User: The target is the nickel uptake substrate-specific transmembrane region from Rhodobacterales, possibly just one domain of it.

Target sequence: MTRAGFLSGLALAIAVAASPAAAHRLNVFAFVEDGQVVVEAKFSTGRLPVAGEVRVYDAAGEQIQTLDLGETGTMMFPLDPSYATGLTIEVEASEGHEDYWILSPDDIAKGAAE

Starting antibody Fv, heavy (HC) and light (LC) chains each numbered sequentially: VH: QVQLVQSGAEVKKPGSSVKVSCKASGGTFGRGLVSWVRQAPGQGLEWMGWIDPSKGQKNYAQKFQGRVIITADESSNTAYMELNSLKSEDTAVYYCAKEDLSYSDISYPPARQGFDIWGQGTMVTVSS VL: DIVLTQTPLSLPVSLGDQASISCRSSQSLLSSNGNNYLHWYLQKPGQSPKLLIYKTSNRASGVPDRFSGSGSGTDFTLKISRVEAEDLGVYFCSQDYVVPVYTFGAGTKLELK

Reply: Every structure and every change in binding described here is computed, not measured.

User: Is predicted binding worse or better with HC L33G + HC R112T?

Reply: Far worse. In the starting design, R112 in CDR-H3 hydrogen-bonds to the backbone of target A59 and rests against target A60, while L33 in CDR-H1 only grazes target I102. The candidate has no reliable pose. Threonine probably cannot match arginine's reach, though the glycine may also be responsible.

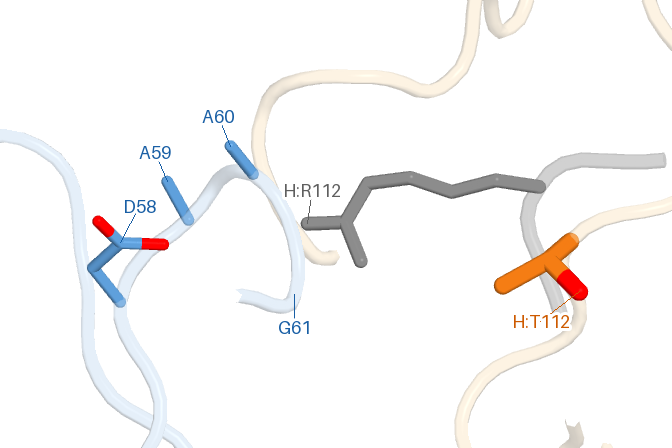
HC R112T near target A59 and A60, with the old side chain gray, the new one orange and target residues blue. Each close-up shows one of several predicted models, with close polar atoms joined by dashes; the text goes by what most predictions agree on, which may be fewer bonds.

User: Would HC Q57R + HC Y108P + LC S31W be a step backward?

Reply: Yes, predicted binding worsens sharply. HC Q57 in CDR-H2 lies against target W101 and hydrogen-bonds to the target I102 backbone. HC Y108 in CDR-H3 bonds to target E90 and touches target E98 and Y100, and LC S31 in CDR-L1 bonds to target E62. With all of them replaced, no dependable pose emerges, and no single mutation can be blamed.

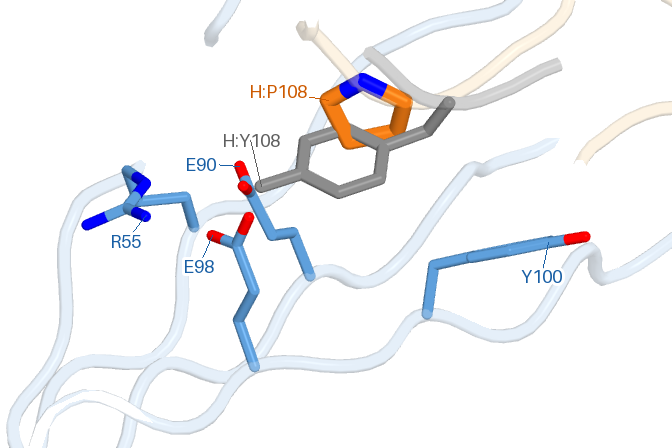
HC Y108P overlaid on the starting pose, near target E90, E98 and Y100.

User: What is your verdict on HC Q57W + LC V99I: a help, a hindrance, or neither?

Reply: A large hindrance, as modelled. Tryptophan lacks the amide of HC Q57, which suits the target's backbone at I102. Isoleucine adds bulk in CDR-L3, where LC V99 already meets target A59. Either could spoil the fit, but the new pose is too uncertain to tell.

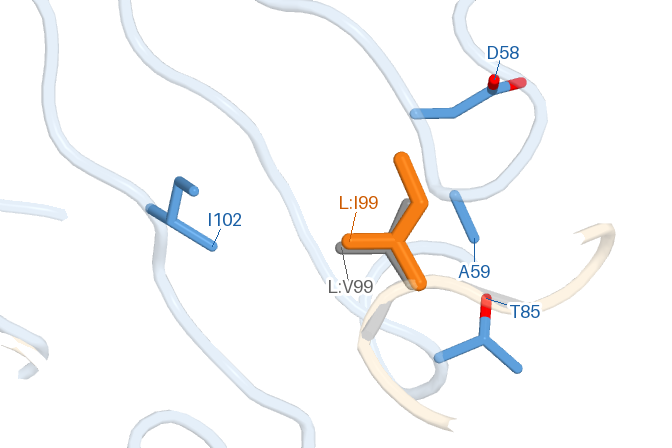
LC V99I overlaid on the starting pose, near target A59, T85 and I102.

User: After HC K55L + LC N33P, does predicted binding go down?

Reply: Yes, a long way, and no credible pose remains. HC K55 in CDR-H2 forms a salt bridge with target D99, bonds to the target Y100 backbone and leans on target Y100 and W101. LC N33 in CDR-L1 bonds through its backbone to target E62. Leucine has no charge and proline no backbone NH, so both plausibly remove polar anchors.

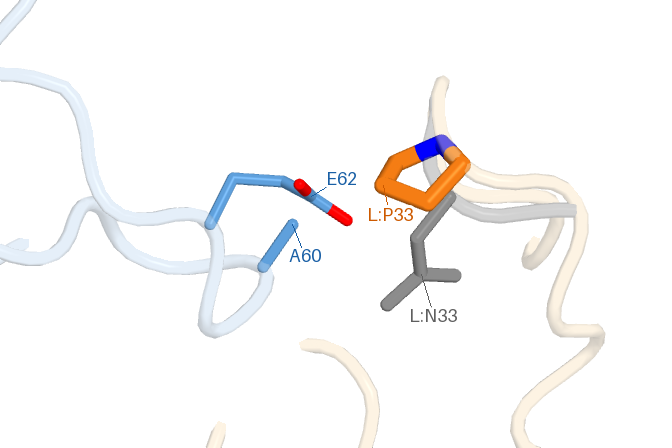
LC N33P overlaid on the starting pose, near target A60 and E62.

User: Does HC D52Y + HC Y108P + LC N33G make modelled binding worse or better?

Reply: Better, and this becomes the incumbent. In CDR-H2, HC D52 had a hydrogen bond to target Y100; the tyrosine packs against that ring and bonds to target D99. HC P108 gives up the bond to target E90 but nestles against target Y57, T88, E90 and Y100. LC G33 only brushes target E62.

Elsewhere, HC R31 gains a salt bridge to target E90 and a backbone bond to target Y100, which HC L33 now touches and HC K55 lets go. Removing a negative charge near target D99 may help, though the credit cannot be divided. The same proline appeared in a much poorer candidate, so its company matters.

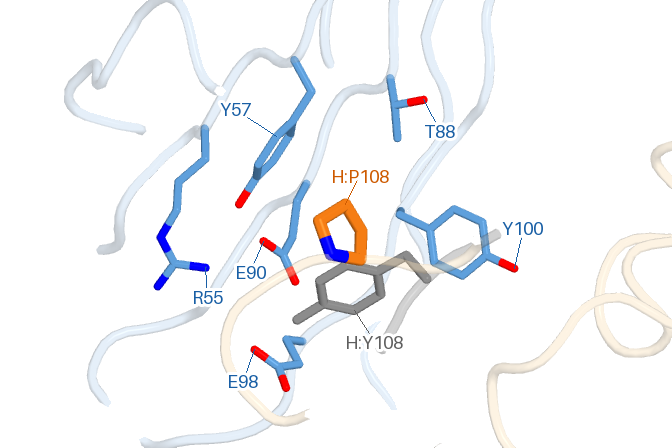
HC Y108P among target Y57, T88, E90 and Y100.

User: Would HC L33N alone set the binder back?

Reply: Yes, the prediction is much worse, with no trustworthy pose. The incumbent's leucine sits against target Y100. Asparagine is similar in size but polar, which suggests that this spot needs a hydrophobic side chain and fits the earlier result with glycine.

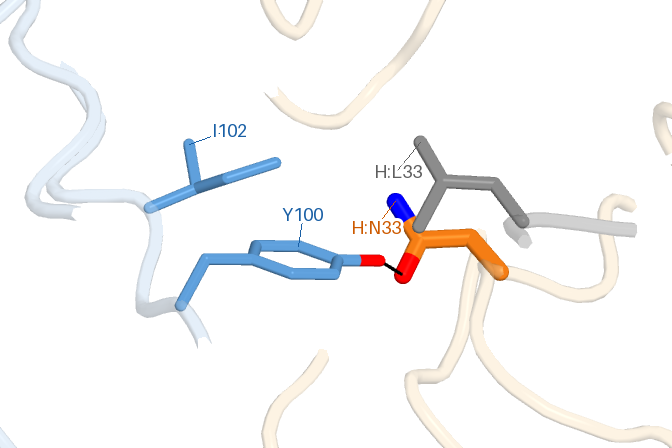
HC L33N beside target Y100 and I102.

User: Is HC S54N + LC V98L a help, a hindrance, or neither?

Reply: A large predicted help, so both mutations join the incumbent. In CDR-L3, V98 hardly reached target A59, whereas the longer leucine packs against target A59 and A60. HC position 54 in CDR-H2 just skims target R25 before and after. HC K55 regains its bond to the target Y100 backbone and LC G33 bonds through its backbone to target E62, while HC R112 loses a bond to the target A60 backbone. Covering the small alanines is the likelier explanation, but leucine is not tested alone.

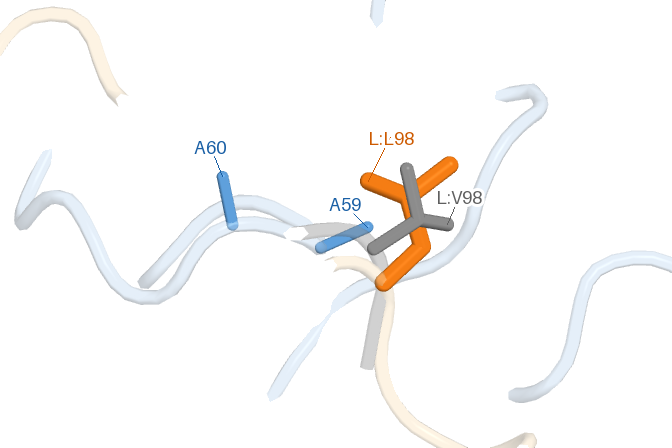
LC V98L next to target A59 and A60.

User: With HC D105S + LC Y37R, is binding expected to fall?

Reply: Yes, steeply, and the pose becomes unreliable. HC D105 in CDR-H3 has no lasting contact with the target, and LC Y37 in CDR-L1 only grazes target A60, so the contacts do not explain this. These residues may support the binder's own loops.

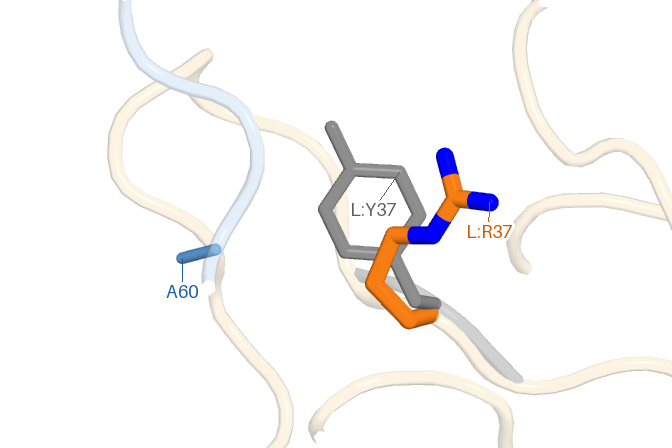
LC Y37R overlaid on the incumbent's pose, near target A60.

User: Worse or better with HC P108F + HC P109A + LC S31D?

Reply: Far worse in the prediction, with no convincing pose. HC P108 fits against target Y57, T88, E90 and Y100, and HC P109 also meets that Y100. Replacing both prolines may loosen CDR-H3. LC S31 lightly touches target A60 and E62, where aspartate could be repelled by the glutamate. These effects cannot be separated.

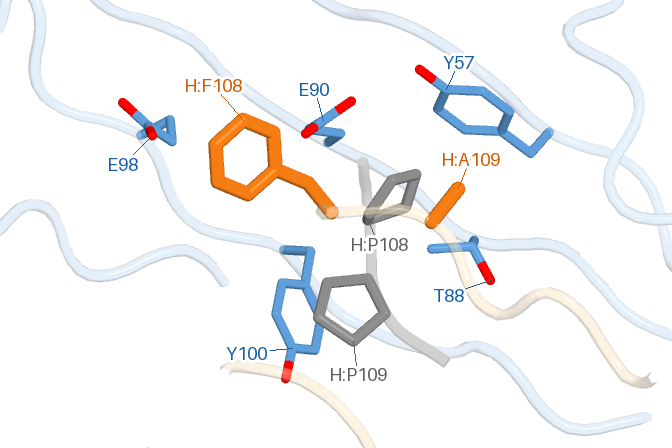
HC P108F + HC P109A near target Y57, T88, E90 and Y100.

User: Would HC K58T be a step backward?

Reply: No, a predicted step forward, and it is carried into the incumbent. Neither lysine nor threonine at this CDR-H2 position keeps a steady contact with the target, and HC K55 even loses its bond to the target Y100 backbone. The contacts leave this gain unexplained.

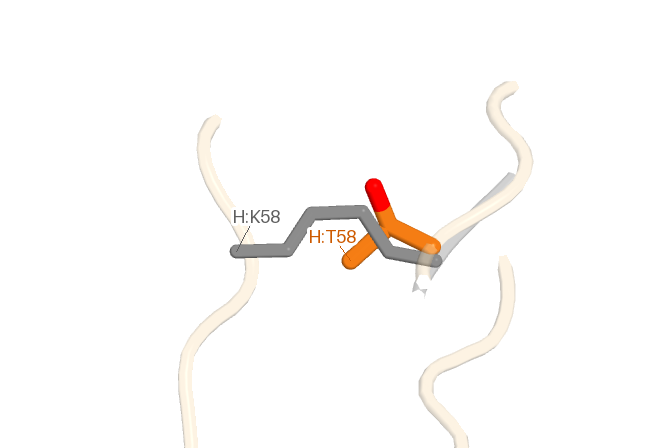
HC K58T, with no target residue close enough to be drawn.

User: Your verdict on HC Y52F + LC N35L: help, hindrance, or neither?

Reply: A major hindrance to computed binding. HC F52 still packs against target Y100 and adds target I102, but it has no hydroxyl to bond with target D99. LC position 35 in CDR-L1 loses its faint touch on target E62. HC K55 recovers its bond to the target Y100 backbone but leaves target N27, and LC S31 loses a bond to target E62. The missing hydroxyl is a reasonable suspect, although the LC mutation may matter as much.

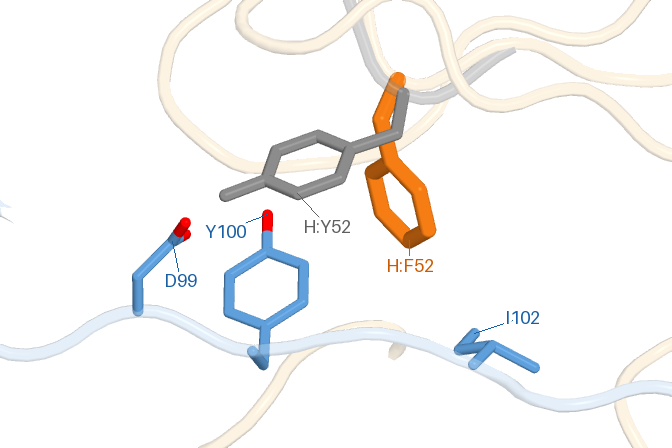
HC Y52F beside target D99, Y100 and I102.

User: After HC W50M, does modelled binding drop?

Reply: Yes, greatly. W50 in CDR-H2 presses against target I102, and methionine makes no stable contact in its place. HC L33, which also touches target I102 in the incumbent, loses it too. Methionine is hydrophobic as well, so the broad, rigid ring seems to be what this patch needs.

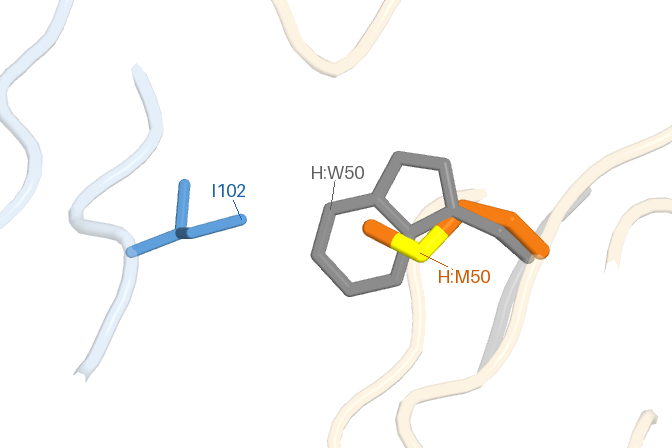
HC W50M next to target I102.

User: Is binding predicted to be worse or better with HC S107M + LC S32D?

Reply: Worse. HC S107 in CDR-H3 hydrogen-bonds to target E90 and, through its backbone, to target Y57. Methionine trades these bonds for contact with target G61. In CDR-L1, S32 scarcely touches target E62, while D32 sits against it, bringing like charges together. Either change could account for the decline.

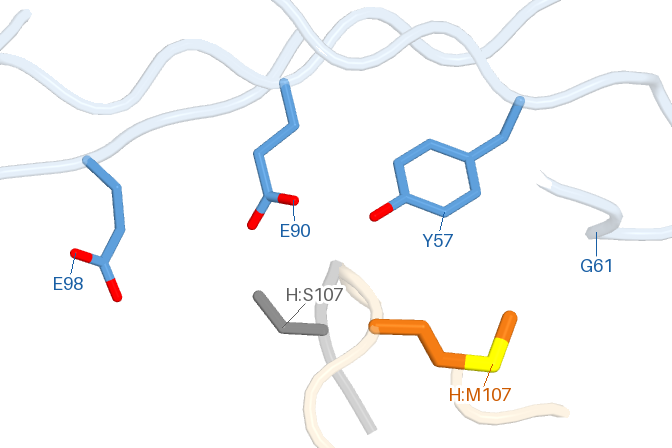
HC S107M near target Y57, G61 and E90.

User: Would LC S32P be a setback?

Reply: Yes, predicted binding worsens greatly. The binder adopts a different pose, with the proline against target T74, where serine had been at the edge of target E62. Proline restricts the backbone and may bend CDR-L1 out of the shape that holds that glutamate.

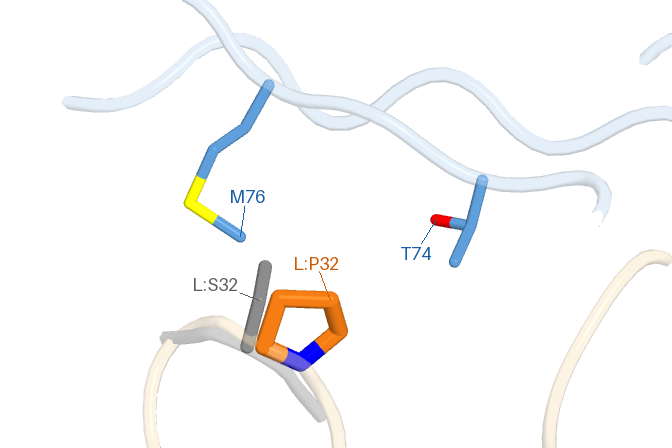
LC S32P near target T74 and M76, with the incumbent overlaid on the new pose.

User: And LC S32Y: a help, a hindrance, or neither?

Reply: A severe hindrance by the prediction, leaving no reliable pose. Serine's slight contact with target E62 hardly explains that. Taken with the proline and aspartate candidates, it suggests that this loop position prefers something small, uncharged and flexible.

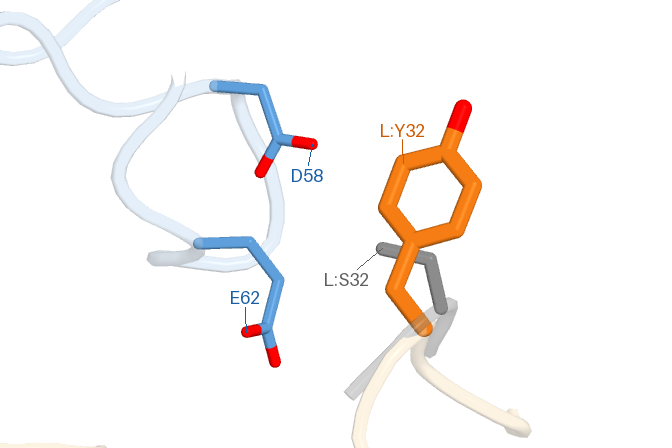
LC S32Y overlaid on the incumbent's pose, near target D58 and E62.

User: Does expected binding go down after HC Y52D + LC L98P?

Reply: Yes, by a lot, and no pose can be trusted. Returning to aspartate removes the HC Y52 ring from target Y100 and swaps a hydrogen-bond partner of target D99 for a like charge. Proline probably cannot cover target A59 and A60 as LC L98 does, and it may distort CDR-L3. Their shares of the loss are unknown.

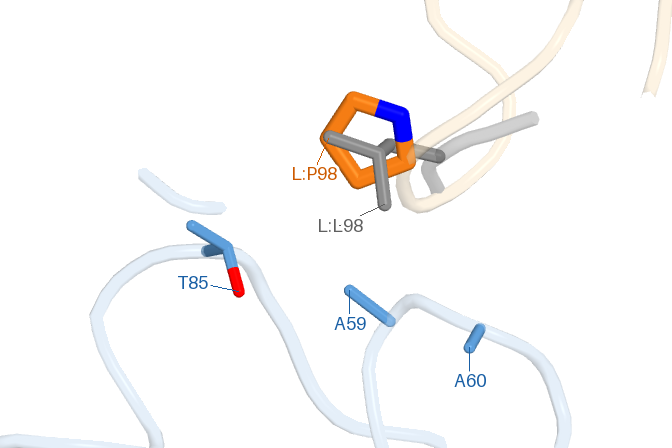
LC L98P near target A59, A60 and T85.

User: Is the prediction worse or better with HC Q57W + HC P108K?

Reply: Far worse, again without a dependable pose. HC Q57 rests on target W101 and bonds to the target I102 backbone. Lysine at HC 108 might seem suited to target E90, but it gives up proline's compact fit against target Y57, T88 and Y100. Every candidate replacing Q57 fares badly, though always alongside other mutations.

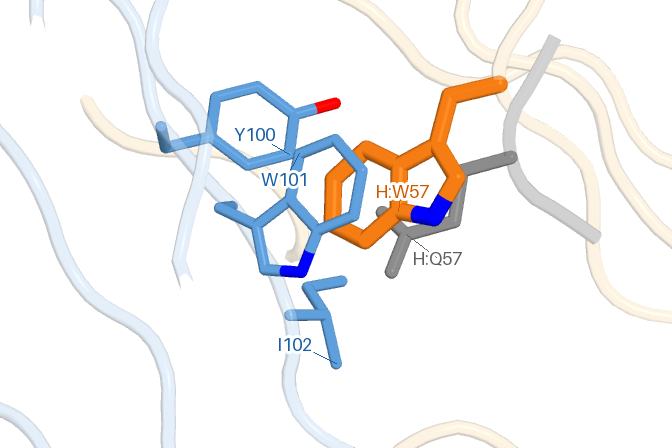
HC Q57W beside target Y100, W101 and I102.

User: Which design comes out best, and what does this target want from a binder?

Reply: The best is the incumbent, which carries HC D52Y + HC S54N + HC K58T + HC Y108P + LC N33G + LC V98L. It is predicted to bind far better than the starting design, with a confidently modelled interface.

Final sequence: VH: QVQLVQSGAEVKKPGSSVKVSCKASGGTFGRGLVSWVRQAPGQGLEWMGWIYPNKGQTNYAQKFQGRVIITADESSNTAYMELNSLKSEDTAVYYCAKEDLSYSDISPPPARQGFDIWGQGTMVTVSS VL: DIVLTQTPLSLPVSLGDQASISCRSSQSLLSSGGNNYLHWYLQKPGQSPKLLIYKTSNRASGVPDRFSGSGSGTDFTLKISRVEAEDLGVYFCSQDYLVPVYTFGAGTKLELK

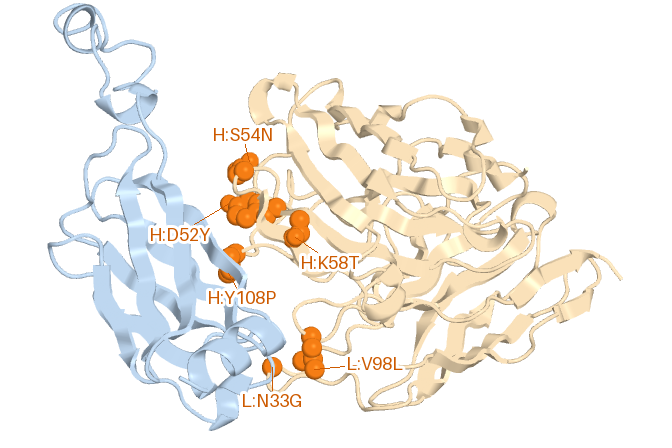
The final complex, with the target pale blue, the binder pale orange and side chains that differ from the start as orange spheres.

The predictions favor hydrophobic cover on the target strand around Y100 and I102. HC W50 and L33 meet target I102, and their single mutations give the clearest evidence: keep a large aromatic at 50 and a nonpolar side chain at 33. HC Y52, P108 and P109 supply rings around target Y100.

They also favor positive charges and hydrogen-bond donors facing the target's acids: HC R31 for E90 and E98, HC S107 for E90, and HC K55 and Y52 for D99. The amide of HC Q57 suits the target I102 backbone.

On the target loop from A59 to E62, the favored arrangement has LC Y97, L98 and V99 against the alanines and HC R112 reaching the backbone. Small, uncharged residues at LC 31 to 33 sit beside the glutamate.

The predictions argue against proline or bulk at LC 32 and, less directly, against acids near target E62 or D99 and larger residues at HC 57. Much of this rests on combined mutations, and HC K58T shows that a position without steady target contact can still change predicted binding.